User: The target is a thioesterase domain-containing protein from Alphaproteobacteria: MTEDELQKLLEKTLPATDQYGLFVEECQDQDVRLRFSLAAGAAWSMPALLSLIDTALRAAAGLEARLTHLNLTVLKPAQAADVLALSRVIRRDGDSIHAEAWLFSHTAIDPMLHATASLRRLFPG

The starting minibinder is: HSEIIIETLNINLREPPPGEDPDKNVVTLKGEVKLKDDDGVFTLSIELVTLRVPSITPLAEIFRQALAVVKERVARS

In silico complex, binder last:
């Protein structure tokens, strides 16, 4: 899947919001780099950061996957700046997917948030 | 005034078995938070918060509901 294809898929699938923009910077195999642009005068809240994490994890694991477990550690307070998200699939075992995501304020120097997750592929029943 | 700072968060989302109501996702949440005020910083553990929510509920809403439960517990103690 190309960056443009993933961009269109995420725009189609995710709810619209006026709090931040979404841009797929890189999508290679199951490693994804997303940028979330913050609206002028806005700030990141924990609910918003969780939405970014969910988006990043599902972008890497597949939008048909559902989260079953999330472990999240806040390393630094979020700055009023764009967020860079790096996500990747660590392992696939049948329907189970293990992934992680890192969030950075502005540039990928010091992460502000780390998440590890277990997801499960949905099968039509 | 007080500020709640999330340090860690662990969320488990269990789907109902086949044949049960799909709007009964059982979500458990635990983690550690800090209360920061003028007198210092105190660490609180969020012990098991169990929610029953529709399977399509976003993480942001799950968190808001869980935080409401924690805030009420703190207010009562």
């Amino acid at each position: 899947m190309t960056e443009d294809e993933l961009q269109k898929l995420l725009e189609k699938t995710l709810p619209a919001t006026d709090q931040y923009g979404l841009f797929v910077e890189e999508c290679q195999d199951q490693d994804v780099r997303l940028r979330f642009s913050l609206a002028a005068g806005a700030a990141w809240s924990m609910p918003a950061l969780l939405s970014l994490i969910d988006t990043a994890l599902r972008a890497a694991a597949g939008l048909e996957a559902r989260l079953t477990h999330l472990n999240l550690t806040v390393l630094k307070p979020a700055q009023a700046a764009d967020v860079l998200a790096l996500s990747r699939v660590i392992r696939r075992d049948g329907d189970s997917i293990h992934a992680e995501a890192w969030l950075f304020s502005h540039t990928a120097i010091d992460p502000m948030l780390h998440a590890t997750a277990s997801l499960r592929r949905l099968f039509p029943g | 005034h007080s500020e709640i700072i999330i340090e860690t968060l662990n969320i488990n989302l269990r789907e109902p078995p086949p044949g049960e109501d799909p709007d009964k996702n059982v979500v458990t949440l635990k983690g550690e938070v800090k209360l920061k005020d003028d007198d210092g910083v105190f660490t609180l553990s969020i012990e098991l918060v169990t929610l029953r929510v529709p399977s399509i509920t976003p993480l942001a809403e799950i968190f808001r509901q869980a935080l409401a439960v924690v805030k009420e517990r703190v207010a009562r103690s």

Where do they meet?

Advisor: The binder's first strand pairs with a target strand within residues 66 to 74, while its helix rests against the target's helical M46, P47, L50 and D54. All structures and binding effects here are computed, and only experiments could confirm them.

User: What does T8L do?

Advisor: T8, on the first strand, only grazes target L72 and T73. The predicted effect is strongly positive. Leucine settles against target M46, L50 and V74, and the strand pairing shifts, with binder L9 replacing E7 as the backbone partner of target V74. Burying a larger nonpolar side chain probably favors this alignment. The candidate becomes the parent sequence.

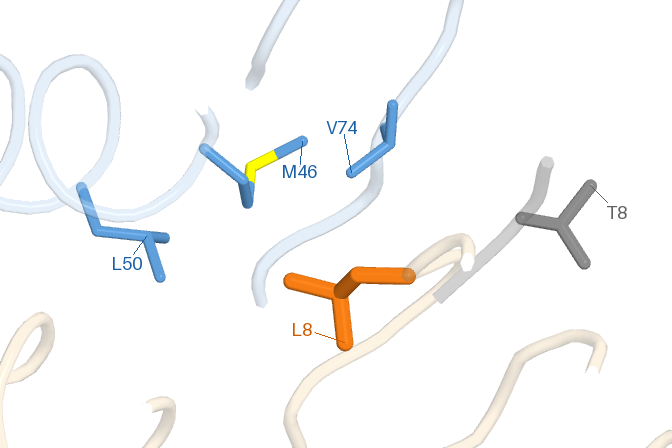
T8L beside target M46, L50 and V74, with the old side chain overlaid in gray, the new one orange and target residues blue. The close-ups each come from a single predicted structure, whose polar contacts are dashed; some don't hold up in repeat predictions, and the text doesn't count them.

User: What about L8Y with L59V?

Advisor: L8 holds that nonpolar patch, and L59, in the binder's helix, touches target D54, L67 and L70. Here the predicted effect is negative. The pose shifts, leaving tyrosine skimming target L72 and T73 while binder I6 takes over the patch. Valine meets target L50, D54 and L70. The tyrosine ring may fit poorly, though the changes are not separated.

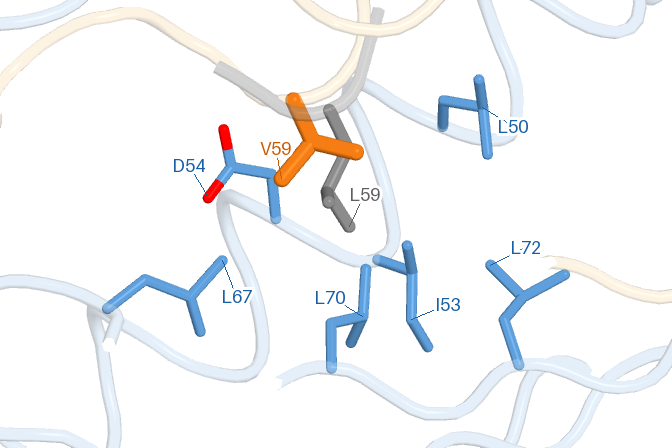
L59V among target L50, I53, D54, L67, L70 and L72.

User: And L9K with L13Y?

Advisor: Both lie on the first strand, where L9 pairs with target V74 and L13 lies across target L67 through L70. The pair has a strongly negative predicted effect. Their backbone hydrogen bonds survive, but tyrosine loses the packing against target L70. Poorer fit there is plausible, although lysine may contribute.

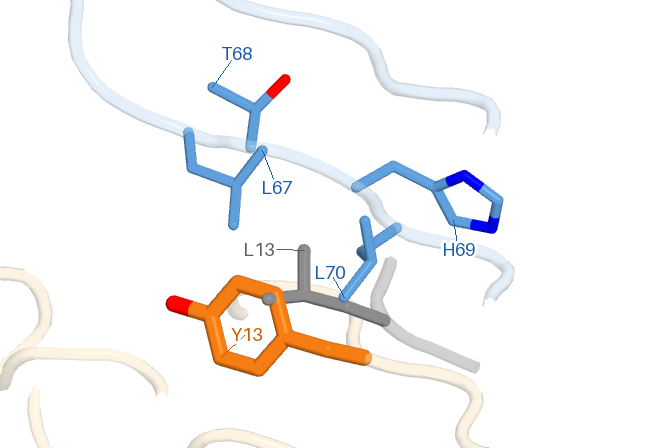
L13Y beside target L67, T68, H69 and L70.

User: How does I56D fare?

Advisor: I56, in a binder loop, brushes target R66. The predicted effect is neutral, so the parent sequence stays. Aspartate finds no lasting partner, suggesting that a nearby arginine is not enough to make a salt bridge.

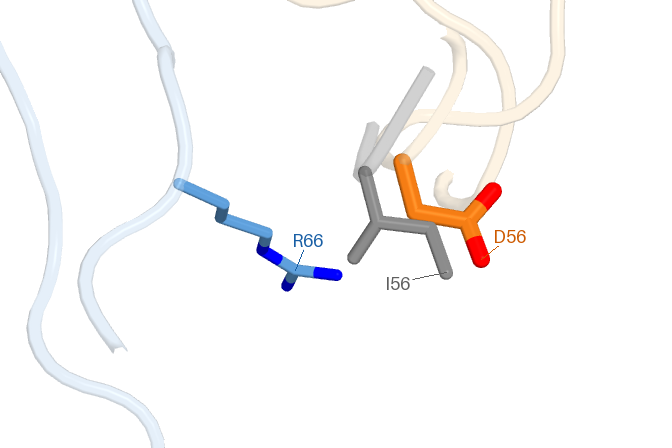
I56D near target R66.

User: What happens with F63V?

Advisor: F63 reaches from the binder's helix to target M46, P47 and L50. Its replacement has a strongly negative predicted effect. Valine reaches only L50, and binder L8 and L13 also lose some packing. The large ring probably fills space that helps seat both helix and strand.

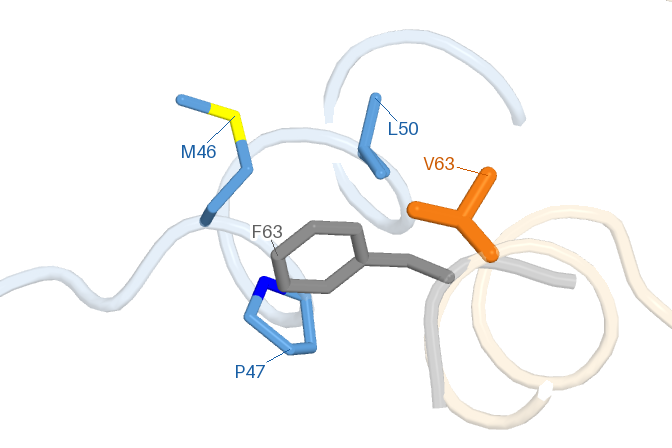
F63V facing target M46, P47 and L50.

User: And I11Q with N25E?

Advisor: I11, on the first strand, touches target L50 and L72 and pairs with the latter's backbone. N25, on the second, hydrogen-bonds to the backbone of target L67. The predicted effect is strongly negative, and the binder cannot be placed reliably. Polar glutamine may suit those leucines poorly, and glutamate lacks asparagine's hydrogen-bond donor, so either could matter.

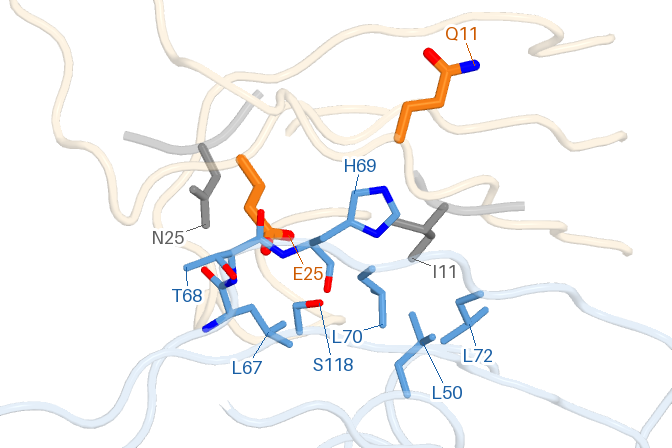
I11Q and N25E on the parent pose, with target L50, L67, L70 and L72.

User: What about L13E with E15D?

Advisor: L13 covers target L67 through L70. E15, in the following loop, pairs with target T68 and forms a salt bridge with target R120. This candidate's predicted effect is strongly negative, with no dependable pose. Possible reasons are a charge against nonpolar side chains and the shorter reach of aspartate.

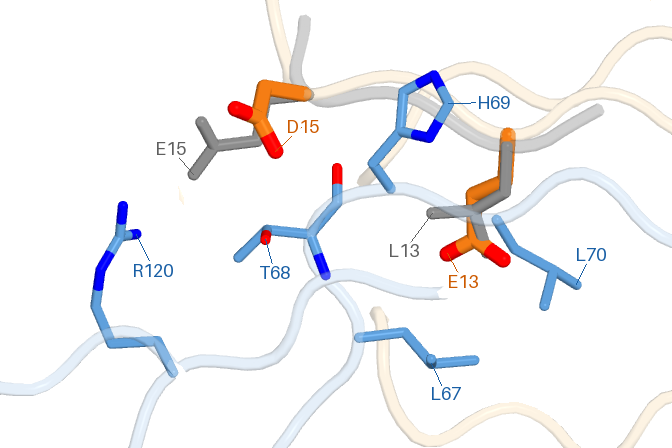
L13E and E15D on the parent pose, with target L67 through L70 and R120.

User: How about S55K with R76N?

Advisor: S55, in a loop, touches and hydrogen-bonds to target R66, while the helical R76 has no regular target partner. The predicted effect is positive, and both changes enter the parent sequence. Lysine sits near the like-charged target R120, and asparagine makes no stable contact, so the contacts do not explain the gain.

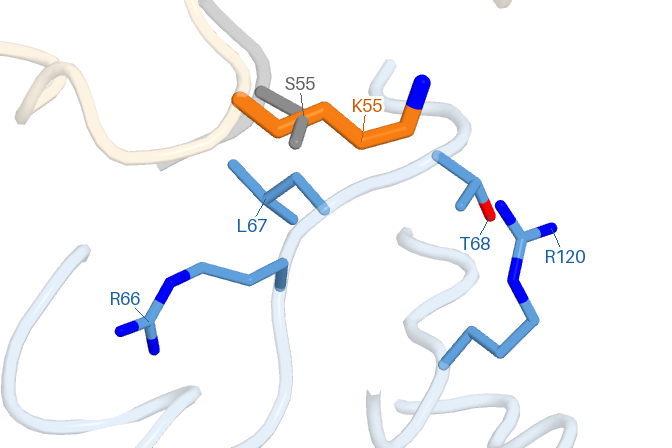
S55K near target R66, L67, T68 and R120.

User: What do L59V and A60E do together?

Advisor: In the helix, L59 touches target D54, L67 and L70, and A60 touches target P47. The predicted effect is neutral, and neither is kept. Valine trades target L67 for L50, while glutamate touches target P47 and S51 but approaches the acidic D54. Added packing and repulsion may offset each other.

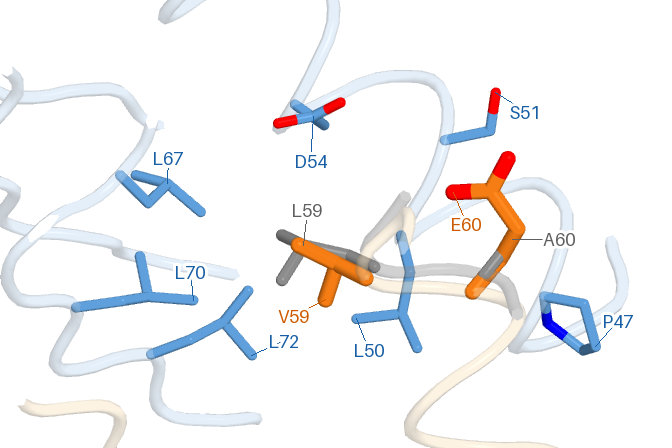
L59V and A60E with target P47, L50, S51, D54, L67 and L70.

User: And L13K with K55R?

Advisor: L13 spans target L67 through L70, and K55 lies near target R120. Together they have a strongly negative predicted effect. The new lysine pairs with target T68 and reaches F123 and G125, while arginine meets target P124. Binder E15 loses its backbone pairing and salt bridge. A charge at position 13 may displace this end of the strand.

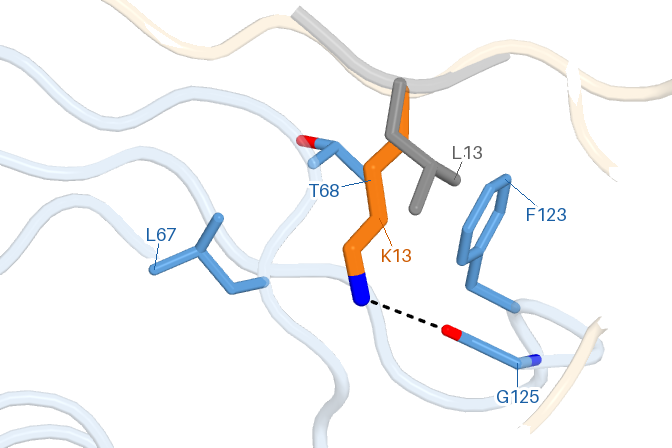
L13K with target L67, T68, F123 and G125, the old binder overlaid.

User: What does E15F do?

Advisor: E15 pairs with target T68 and bridges to target R120. The predicted effect is strongly negative. Phenylalanine keeps the backbone pairing and rests on target L67 and T68, but the salt bridge is gone, and binder N10 loses hydrogen bonds to target N71 and L72. The charge pair probably helps align the strand.

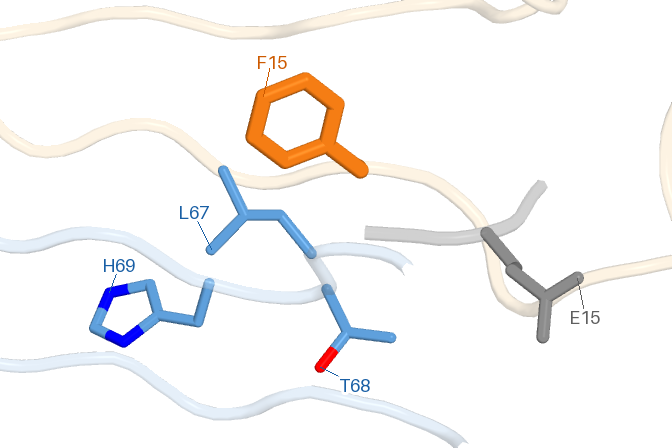
E15F with target L67, T68 and H69, the old binder overlaid.

User: What about L9F with I11E?

Advisor: L9 pairs with target V74, while I11 pairs with target L72 and touches L50. For this candidate the predicted effect is strongly negative, and the pose is too uncertain to read contacts. Burying glutamate beside target L50 would likely be costly, though phenylalanine's share is unknown.

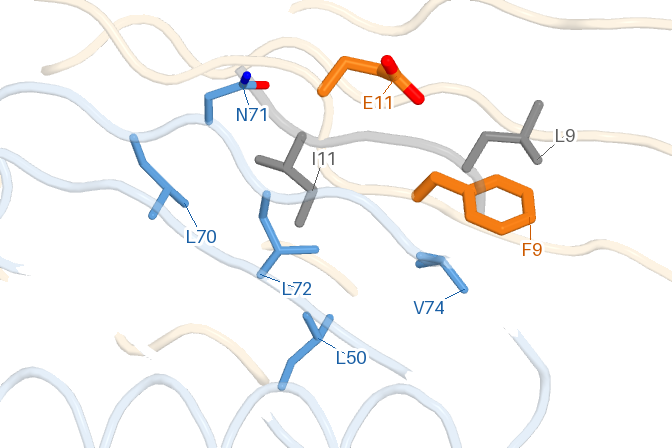
L9F and I11E on the parent pose, with target L50, L70, N71, L72 and V74.

User: And L13E with K55N?

Advisor: L13 rests along target L67 through L70, with K55 close to target R120. A strongly negative effect is predicted. Glutamate forms a salt bridge with target R66, to which N55 makes a backbone hydrogen bond. However, the pose shifts and binder L8 leaves its nonpolar patch. The new polar contacts apparently cannot repay that loss.

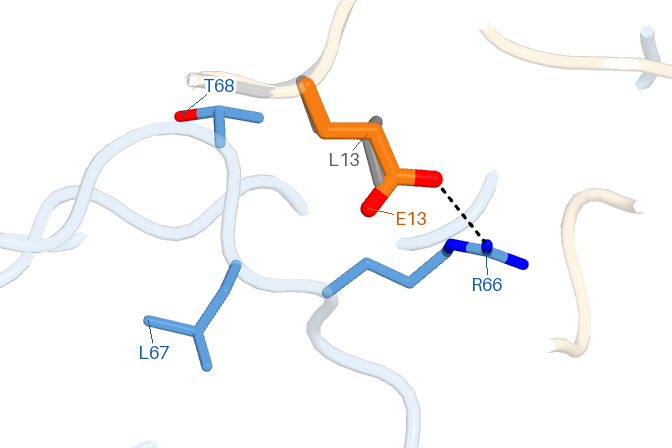
L13E with target R66, L67 and T68, the old binder overlaid.

User: How do L13P and F63L fare?

Advisor: L13 pairs with the backbone of target L70 besides packing there, and F63 covers target M46, P47 and L50. Their predicted effect is strongly negative. L63 keeps the ring's partners, but proline touches only target T68, and binder L8 loses its patch as the pose moves. Proline has no backbone NH, which probably disrupts strand pairing, though the smaller L63 may also count.

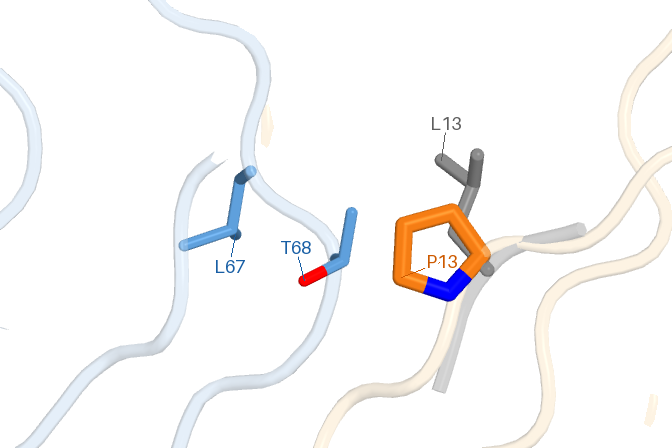
L13P with target L67 and T68, the old binder overlaid.

User: What about L13H with A60E?

Advisor: L13 contacts target L67 through L70, and A60 sits on target P47. The predicted effect is negative. Histidine retains target L67 and L70 but loses T68 and H69, while glutamate adds target S51. Since A60E is tolerated alongside L59V, the more polar histidine is the likelier cause.

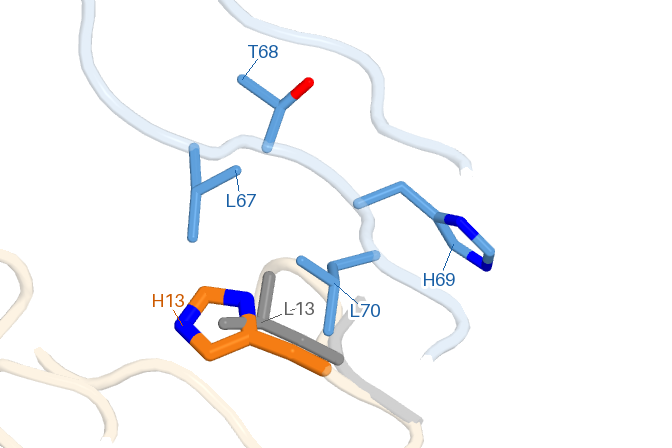
L13H beside target L67, T68, H69 and L70.

User: And L13K alone?

Advisor: L13 supplies both packing across target L67 through L70 and backbone pairing with L70. On its own, the change has a strongly negative predicted effect. Lysine keeps the pairing but loses the packing, and binder N25 lets go of target L67. This suggests that leucine's nonpolar side chain matters beyond the backbone bond.

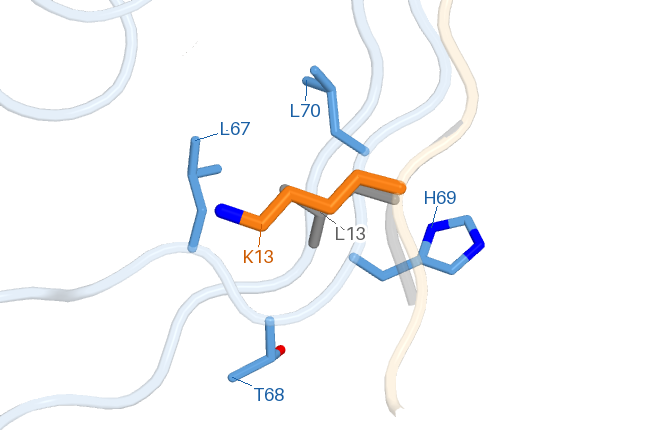
L13K beside target L67, T68, H69 and L70.

User: What happens with I56V and A60I?

Advisor: I56 now leans on target R66, and A60 on target P47. The predicted effect is neutral, leaving the parent sequence unchanged. Valine loses its contact, binder K55 moves against target R66, and isoleucine still touches just P47. Extra bulk at position 60 seems to add little.

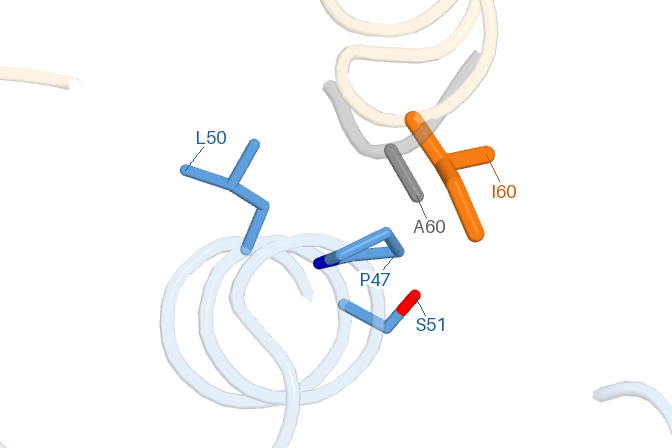
A60I near target P47, L50 and S51.

User: How about G31F with R64I?

Advisor: G31, on the second strand, has no persistent target contact, and R64, in the helix, only skims target P47. The predicted effect is positive, and the parent sequence takes both. Isoleucine packs against P47, plausibly suiting its nonpolar ring, although binder L59 loses target D54. Phenylalanine stays off the target but might affect the binder's fold, so neither earns sole credit.

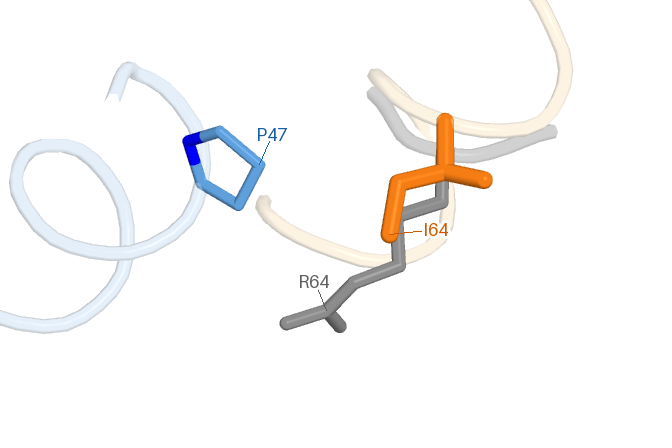
R64I beside target P47.

User: And L9K with R14N?

Advisor: On the first strand, L9 pairs with target V74, and R14 lightly touches target T68 and H69. A negative effect is predicted. Lysine pairs with target L72 instead, asparagine has no stable partner, and binder L8 loses target M46 and V74. The strand slips toward its starting alignment, which may explain the result, but either change could cause that.

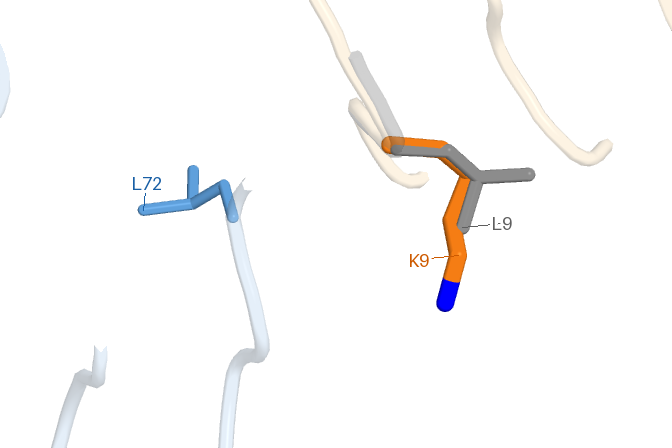
L9K with target L72, the old binder overlaid.

User: Which candidate ranks highest overall?

Advisor: The one carrying T8L, G31F, S55K, R64I and R76N. Their combined predicted effect is strongly positive relative to the start, and the interface is modelled with confidence.

Its sequence is: HSEIIIELLNINLREPPPGEDPDKNVVTLKFEVKLKDDDGVFTLSIELVTLRVPKITPLAEIFIQALAVVKERVANS

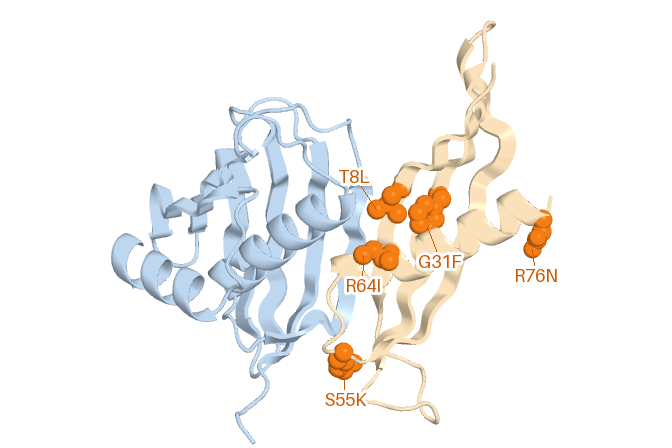
The final complex, with the target pale blue, the binder pale orange and changed side chains as orange spheres.

User: What does this target want from a binder?

Advisor: The predictions favor a strand whose positions 9, 11, 13 and 15 pair with the backbones of target V74, L72, L70 and T68. Nonpolar side chains appear to anchor it: leucine at 8 against target M46 and V74, isoleucine at 11 against L50 and L72, and leucine at 13 across L67 through L70. Glutamate at 15 supplies the salt bridge to target R120, and binder N10 and N25 add hydrogen bonds.

In the helix, they favor phenylalanine at 63 over target M46, P47 and L50, supported by nonpolar residues at 59 and possibly 64. Positions 56 and 60 seem tolerant, while the changes at 31, 55, 64 and 76 are supported only in pairs.

The predictions argue against charged or polar residues at 11 and 13, proline in the pairing strand, a small side chain at 63 and loss of glutamate at 15. Candidates that pull binder L8 off its patch rank lower even when they gain contacts elsewhere.